Scientist: The target is prefoldin subunit beta from the Asgard group: MAQSIPPALEQELRKFENLRKQYESFQMTNQTMQQELNEVNATLDELKKQPDDVTTYKSVGSVMFEVDKSKLMDDLDDRQKTLEMRLASTKKKLEKLSTDLQELQNKIQVELGKQNLRLQ

The starting design is a 90-residue minibinder: GPELNLPDYSEVSLEVDEERKIISLVLQDENGNLHSFTASRASGDFILLPTFTPNPDDPDPASLPTPEEIRRVVFEAYIFLRDLYRELFD

Structure prediction before any mutation:
């Protein structure tokens, strides 16, 4: 058995590493979007408890701005719907990447067995 | 930790909901009125929801805070709660 990895197997190992990095990136994005969705939902729940004429405030950087309750609720409702759609899309991408990674890992293991090599 | 710069106000309660990342503060002014604040974050923005409850045992309109006093209390509560929120959740 040669001491080097055949070029075709080396390409599959590079593809595996690239897909793994993509999976990790989408997993982080999914976690961030879920956290934002939870925050949006909690804020909407609190806003619904307030009278319609309550003054609300929003901070951007170091500056505080007065915002109408209804405008804030509309913006947060829109953000909620956007986040739900993006989460659904990202979860589908994660499922496909997970499947592709498993299939490629299995293929690499078979090829390593044929060439009497071991993964580290 | 952050300190509230309102020496004439008493802190009635400060509650932290760590799961929902919400901080609730209730202050009492010298005339017994309650100033309530709910602080949250949404889409990267800090959100403050002030609510005022007049002292039910003091019907005198002169005991109500002026609009200028309300703005000052809201601003100081905002600074305190924003800094506390960042310390706890960032």
């Amino acid at each position: 058995m040669a001491q080097s990895i055949p070029p075709a197997l080396e390409q599959e190992l590079r593809k595996f590493e690239n897909l793994r990095k993509q999976y990790e990136s989408f997993q982080m994005t999914n976690q961030t979007m879920q956290q934002e969705l939870n925050e949006v939902n909690a804020t909407l729940d609190e806003l619904k408890k307030q009278p319609d004429d309550v003054t609300t405030y929003k901070s951007v950087g170091s500056v505080m701005f007065e915002v109408d309750k209804s405008k804030l609720m509309d913006d947060l409702d829109d953000r909620q719907k956007t986040l739900e759609m993006r989460l659904a899309s990202t979860k589908k991408k994660l499922e496909k990447l997970s499947t592709d990674l498993q299939e490629l890992q299995n293929k690499i293991q078979v090829e390593l067995g044929k060439q009497n090599l071991r993964l580290q | 930790g952050p300190e509230l710069n309102l020496p004439d106000y008493s802190e009635v309660s400060l509650e932290v909901d760590e799961e929902r990342k919400i901080i609730s503060l209730v202050l009492q002014d010298e005339n017994g009125n309650l100033h309530s604040f709910t602080a949250s974050r949404a889409s990267g923005d800090f959100i403050l929801l002030p609510t005022f409850t007049p002292n039910p045992d003091d019907p005198d309109p002169a005991s109500l805070p002026t609009p200028e006093e309300i703005r000052r209390v809201v601003f100081e509560a905002y600074i305190f709660l924003r800094d506390l929120y960042r310390e706890l959740f960032d």

How does it sit?

Colleague: The binder's fourth strand pairs with the target strand carrying Tyr57 and Ser59. Neighbouring binder strands meet the target helix around Thr43 and Glu46, while a binder helix reaches target Tyr57 and Met64. All structures and outcomes here are model predictions, untested by experiment.

Scientist: Binder Leu49 packs against target Glu46, Leu47 and Thr56. How would you categorise Leu49Met: affinity-enhancing, affinity-reducing or affinity-neutral?

Colleague: Affinity-enhancing, by prediction, so this candidate becomes the current lead. Methionine trades target Thr56 for Gln50 and keeps the other contacts. Its flexible, unbranched chain probably reaches further along the helix.

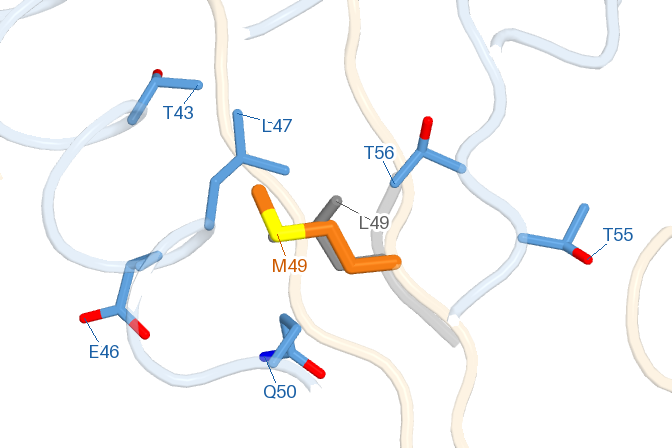
Leu49Met near target Glu46, Leu47, Gln50 and Thr56, with the old side chain gray, the new orange and the target blue. Here and below, any dashes link polar atoms that lie close in one sampled model; the text follows the consensus of the predictions, so the two can differ.

Scientist: Binder Phe46 and Leu48 make backbone hydrogen bonds to target Ser59 and Tyr57, respectively. Would you expect Phe46His with Leu48Glu to loosen the hold?

Colleague: Yes, the predicted hold loosens greatly, and no reliable binding arrangement emerges. Two polar replacements may destabilise the pairing strand, but their effects can't be separated.

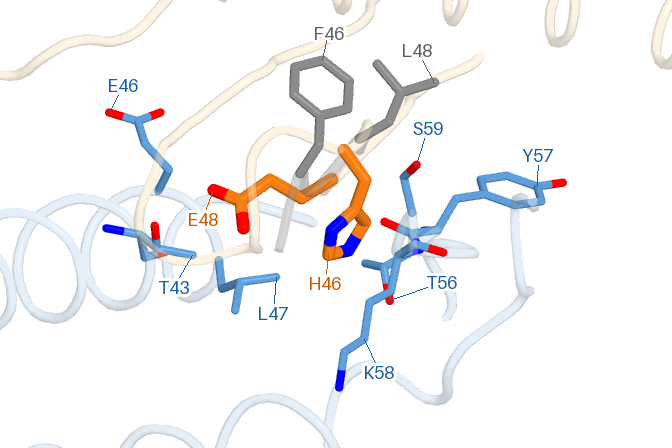
Phe46His and Leu48Glu overlaid on the earlier pose, near target Tyr57, Lys58 and Ser59.

Scientist: Binder Thr38 touches target Glu46, while binder Tyr78 hydrogen-bonds to target Ser59 and lies against Met64. Does Thr38Val with Tyr78Gly retain less affinity than the current lead?

Colleague: No, it is predicted to hold more, and takes the lead. Val38 keeps its contact, Gly78 only grazes target Met64, and binder Phe46 and Leu48 now pack there. Binder Lys21 gains a salt bridge to target Glu39, though binder Thr51 loses a hydrogen bond. Removing the ring may let the strand settle closer, but either change could be responsible.

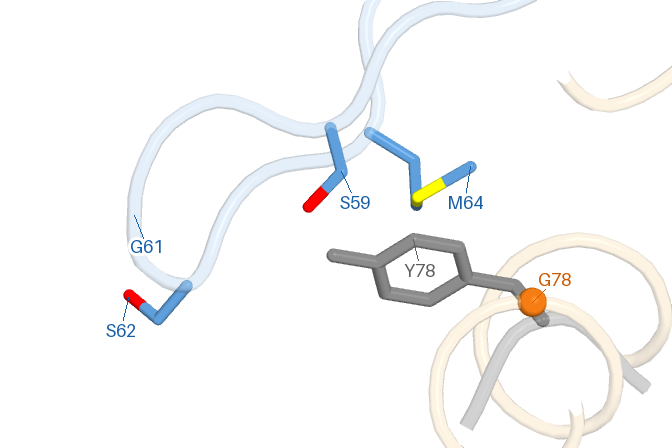
Tyr78Gly near target Ser59, Gly61, Ser62 and Met64.

Scientist: Binder Ala42 nestles against target Val40, Thr43 and Leu76. So if I introduce Ala42Leu, does binding go down?

Colleague: Yes, predicted binding drops sharply. Leucine keeps target Val40 and Leu76, but binder residues 41, 42 and 47 all lose contacts with target Thr43. The extra bulk probably wedges the surfaces apart.

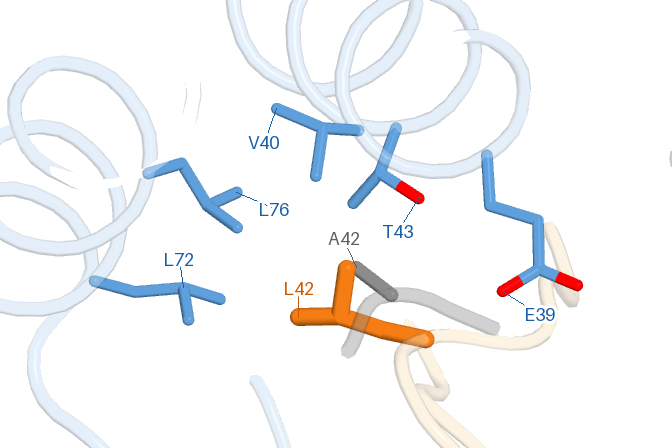
Ala42Leu near target Val40, Thr43 and Leu76.

Scientist: Binder Ile22 rests on target Ala42 and Glu46, and binder Gly78 skims target Met64. Which category fits Ile22Val with Gly78Ala?

Colleague: Affinity-neutral in the model, so the lead stays. Val22 loses target Ala42, while Ala78 packs on target Met64 and binder Phe46 no longer does. Small gains and losses may cancel.

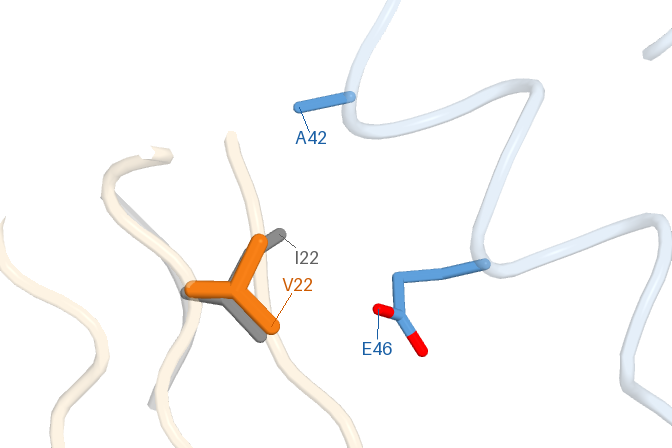
Ile22Val near target Ala42 and Glu46.

Scientist: Binder Arg20 forms a salt bridge with target Glu46, near the like-charged Lys49. Binder Ile47 touches target Thr43, Lys58 and Leu72. Would Arg20Lys with Ile47Leu loosen the hold?

Colleague: Yes, it is expected to loosen. Lys20 touches target Ala42 but forms no bridge, the new leucine misses target Thr43, and binder Met49 loses target Gln50. Arginine's reach and isoleucine's branching could both matter.

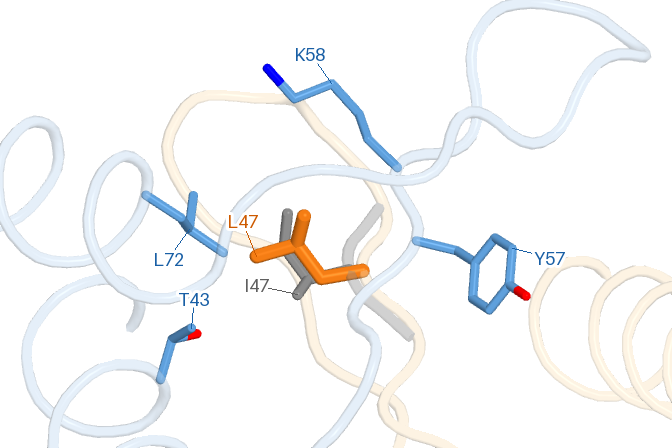
Ile47Leu near target Thr43, Lys58 and Leu72.

Scientist: Binder Val74 lies against target Tyr57. Does the Val74Ile variant retain less affinity than the current lead?

Colleague: No, predicted affinity is about the same, and the lead stands. Isoleucine meets the same ring, so its extra carbon apparently adds little.

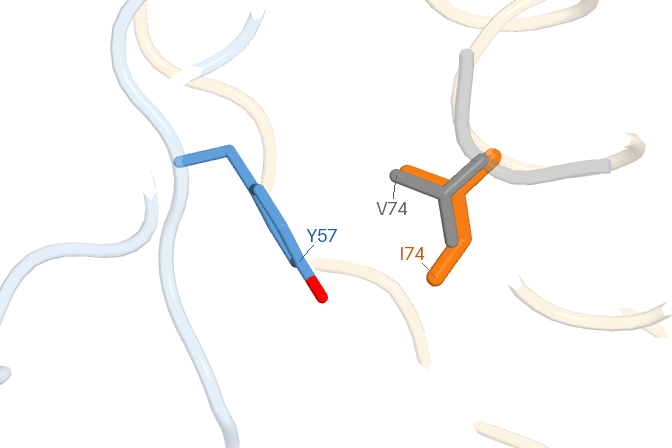
Val74Ile beside target Tyr57.

Scientist: If I introduce Ala42Ser, where the binder meets target Val40, Thr43 and Leu76, does binding go down?

Colleague: Yes, computed binding drops. Serine only brushes those residues and target Glu39. Although small, it brings a hydroxyl that probably pays for shedding water in this largely nonpolar recess.

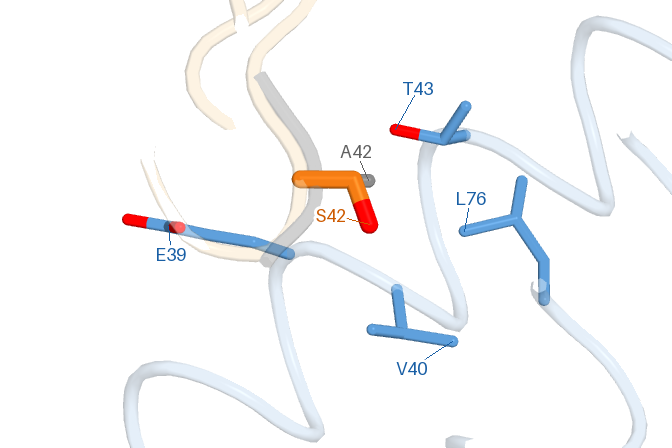
Ala42Ser near target Glu39, Val40, Thr43 and Leu76.

Scientist: Binder Ala42 occupies that recess, and binder Leu48 pairs with target Tyr57 and touches Met64. How would you categorise Ala42Glu with Leu48Glu?

Colleague: Strongly affinity-reducing by prediction, with no dependable placement on the target. Burying charge beside an already acidic helix is plausibly costly. Leu48Glu appears in both candidates that lose their pose, but never alone, so its share is uncertain.

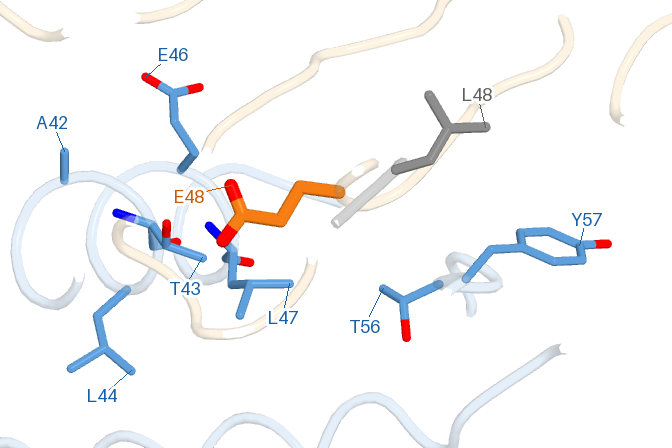
Leu48Glu overlaid on the earlier pose, near target Thr43, Glu46, Leu47 and Tyr57.

Scientist: Binder Glu11, on the first strand, has no lasting contact with the target. Would you expect Glu11Ile to loosen the hold?

Colleague: No, the modelled hold is essentially unchanged, as is the lead. Isoleucine also stays clear of the target, which probably explains why.

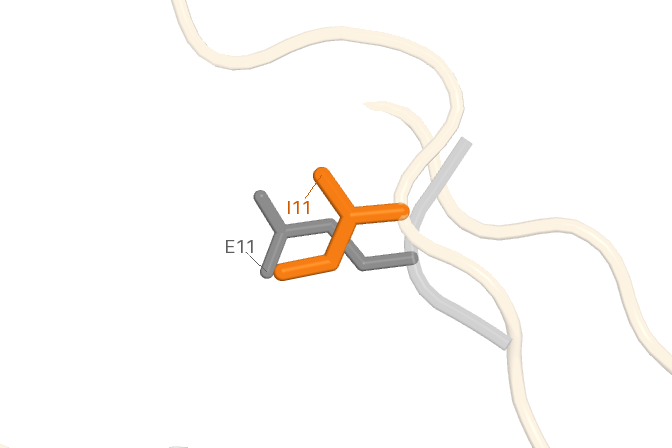
Glu11Ile, with no target residue close enough to draw.

Scientist: Binder Met49 touches target Glu46, Leu47 and Gln50. Binder Arg82 hydrogen-bonds to target Ser59 and the Gly61 backbone. Does Met49Phe with Arg82Gln retain less affinity?

Colleague: Yes, it is predicted to retain less. Phenylalanine swaps target Gln50 for Thr56, echoing the original leucine. Gln82 keeps target Ser59 but loses Gly61, and binder Phe46 leaves target Met64. The rigid ring, the shorter glutamine or both may be responsible.

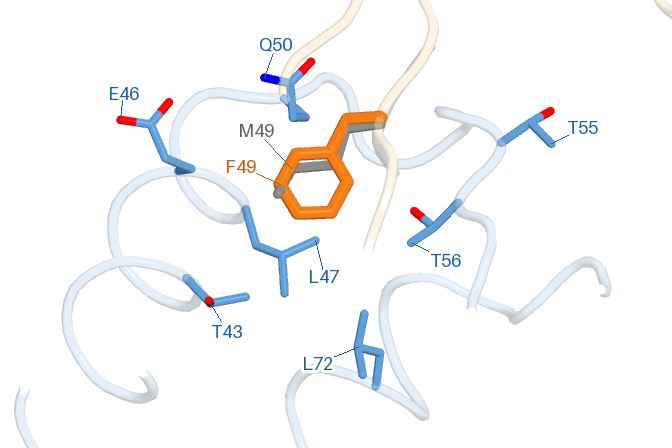
Met49Phe near target Glu46, Leu47, Gln50 and Thr56.

Scientist: So if I replace that same methionine and its three contacts using Met49Ala alone, does binding go down?

Colleague: Yes, it drops in the prediction. Alanine makes only glancing contacts, including target Leu47 and Gln50, and probably leaves a gap. A new hydrogen bond from binder Arg20 to the target's Ala42 backbone doesn't compensate.

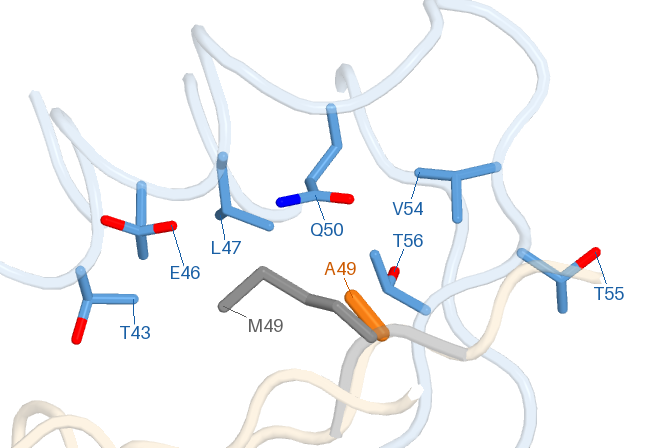
Met49Ala near target Glu46, Leu47, Gln50 and Thr56.

Scientist: Binder Asp45 forms a salt bridge with target Lys58. Binder Phe46 pairs with target Ser59 and touches Met64. Which category fits Asp45Met with Phe46Tyr?

Colleague: Affinity-neutral as modelled, so neither is carried forward. Met45 merely skims target Lys58 and Leu72, and Tyr46 keeps the backbone bond without the packing. Hydrogen bonds to target Thr43 and Glu36 also disappear. The contacts don't explain why these losses cost so little.

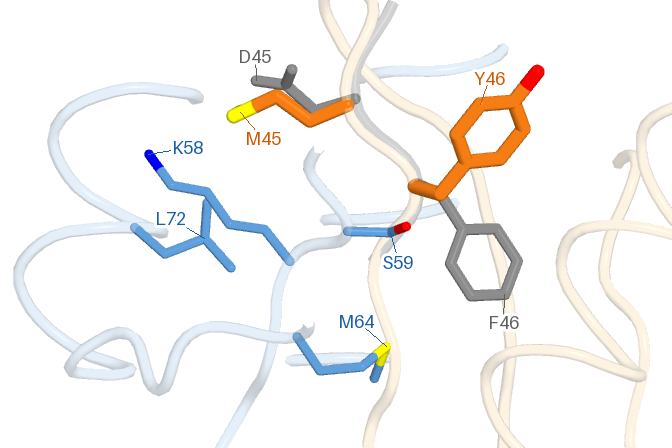
Asp45Met and Phe46Tyr near target Lys58, Ser59, Met64 and Leu72.

Scientist: Would you expect Asp45Pro, replacing that same partner of target Lys58, to loosen the hold?

Colleague: Yes, the predicted hold loosens. Proline touches target Lys58 without a salt bridge, and despite new contacts elsewhere, binder Arg41 and Ile47 lose target Thr43, and binder Phe46 loses target Met64. Since the methionine candidate tolerates losing the bridge, proline's backbone constraint is the likelier cause.

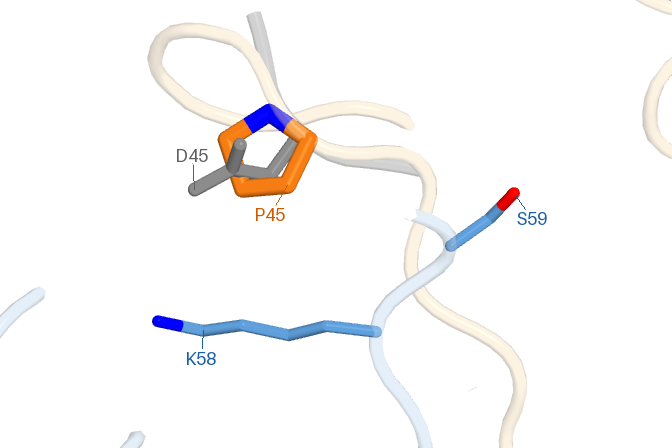
Asp45Pro near target Lys58 and Ser59.

Scientist: Binder Pro50, further along the pairing strand, rests on target Tyr57. Does Pro50Leu retain less affinity than the current lead?

Colleague: No, it is computed to hold more and becomes the lead. Leu50 makes a backbone hydrogen bond with target Thr55. Binder Leu48 now packs on target Tyr57, and binder Val74 on target Met64. Leucine has the backbone NH that proline lacks, which probably lets the strand pairing extend.

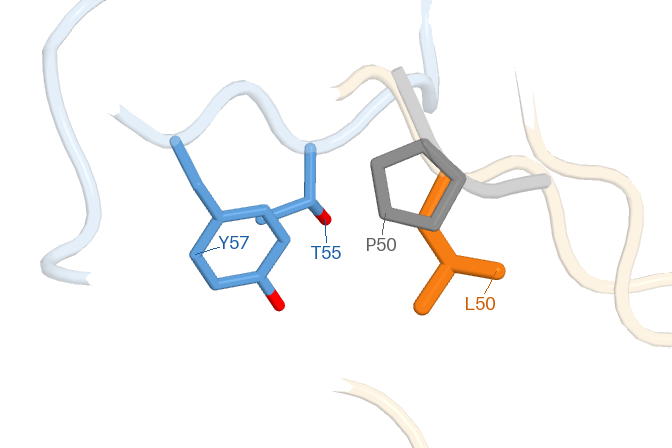
Pro50Leu near target Thr55 and Tyr57.

Scientist: Binder Lys21 lightly touches target Gln35 and Glu39, and binder Ala42 sits against target Val40, Thr43 and Leu76. If I introduce Lys21Gly with Ala42Ile, does binding go down?

Colleague: Yes, predicted binding falls. Gly21 loses contact. Ile42 keeps alanine's partners and adds target Glu39, but binder Asp45 loses target Lys58 and binder Phe46 loses target Met64. Crowding would fit the leucine result, though glycine may also weaken its own strand.

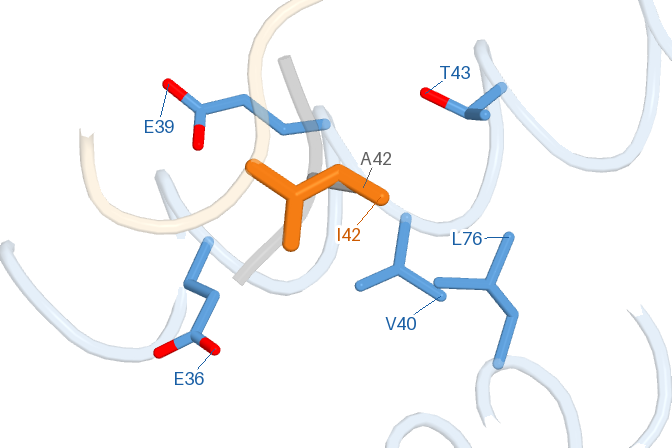
Ala42Ile near target Glu39, Val40, Thr43 and Leu76.

Scientist: Binder Arg41 forms a salt bridge with target Glu39. How would you categorise Arg41Gln?

Colleague: Affinity-neutral by prediction, leaving the lead in place. Glutamine only grazes target Glu39 and Thr43, and binder Ala42 loses target Leu76. The bridge apparently contributes little, perhaps because water competes for both charges.

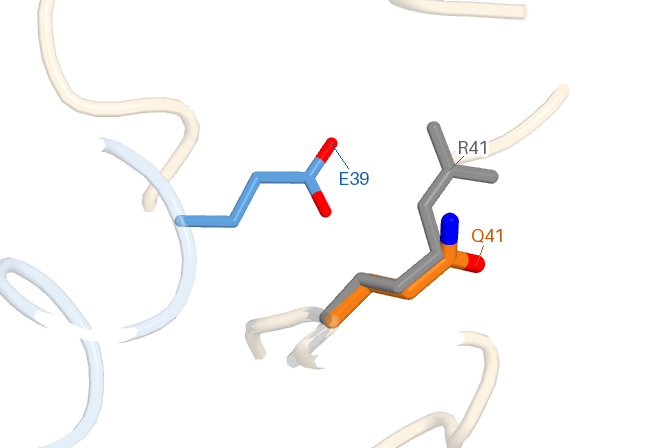
Arg41Gln beside target Glu39.

Scientist: Which design comes out best overall?

Colleague: The one carrying Leu49Met, Thr38Val, Tyr78Gly and Pro50Leu. It is predicted to bind far better than the start, with a confidently modelled interface. Its sequence is: GPELNLPDYSEVSLEVDEERKIISLVLQDENGNLHSFVASRASGDFILMLTFTPNPDDPDPASLPTPEEIRRVVFEAGIFLRDLYRELFD

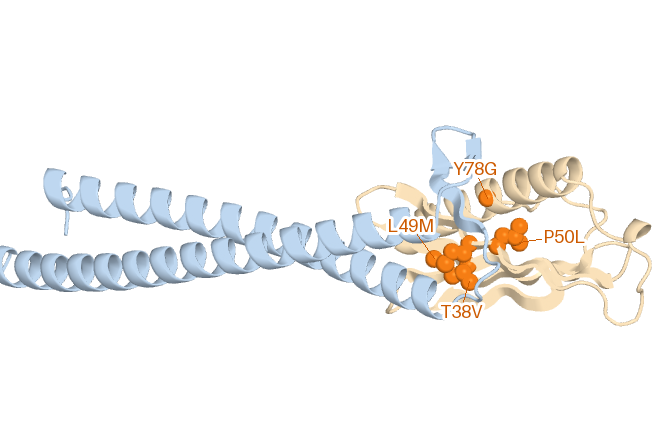
The final complex, with the target pale blue, the binder pale orange and side chains differing from the start as orange spheres.

Scientist: What does this target want from a binder?

Colleague: The predictions favor a strand whose positions 46, 48 and 50 pair with the backbone of target Ser59, Tyr57 and Thr55. They favor an aromatic at binder position 46, leucines at 48 and 50, and a flexible methionine at 49 reaching target Leu47 and Gln50. Binder position 42 does best small and nonpolar, with alanine beating everything tried.

With less certainty, because they come from paired changes, the predictions favor binder Val38, a small residue at 78, Ile47 against target Thr43, and Arg20 and Arg82 reaching target Glu46 and Gly61. Binder positions 11, 41 and 74 tolerate the changes tried.

They argue against bulk or polarity at binder position 42, shrinking 49, proline at 45 or 50, and probably negative charge at 48.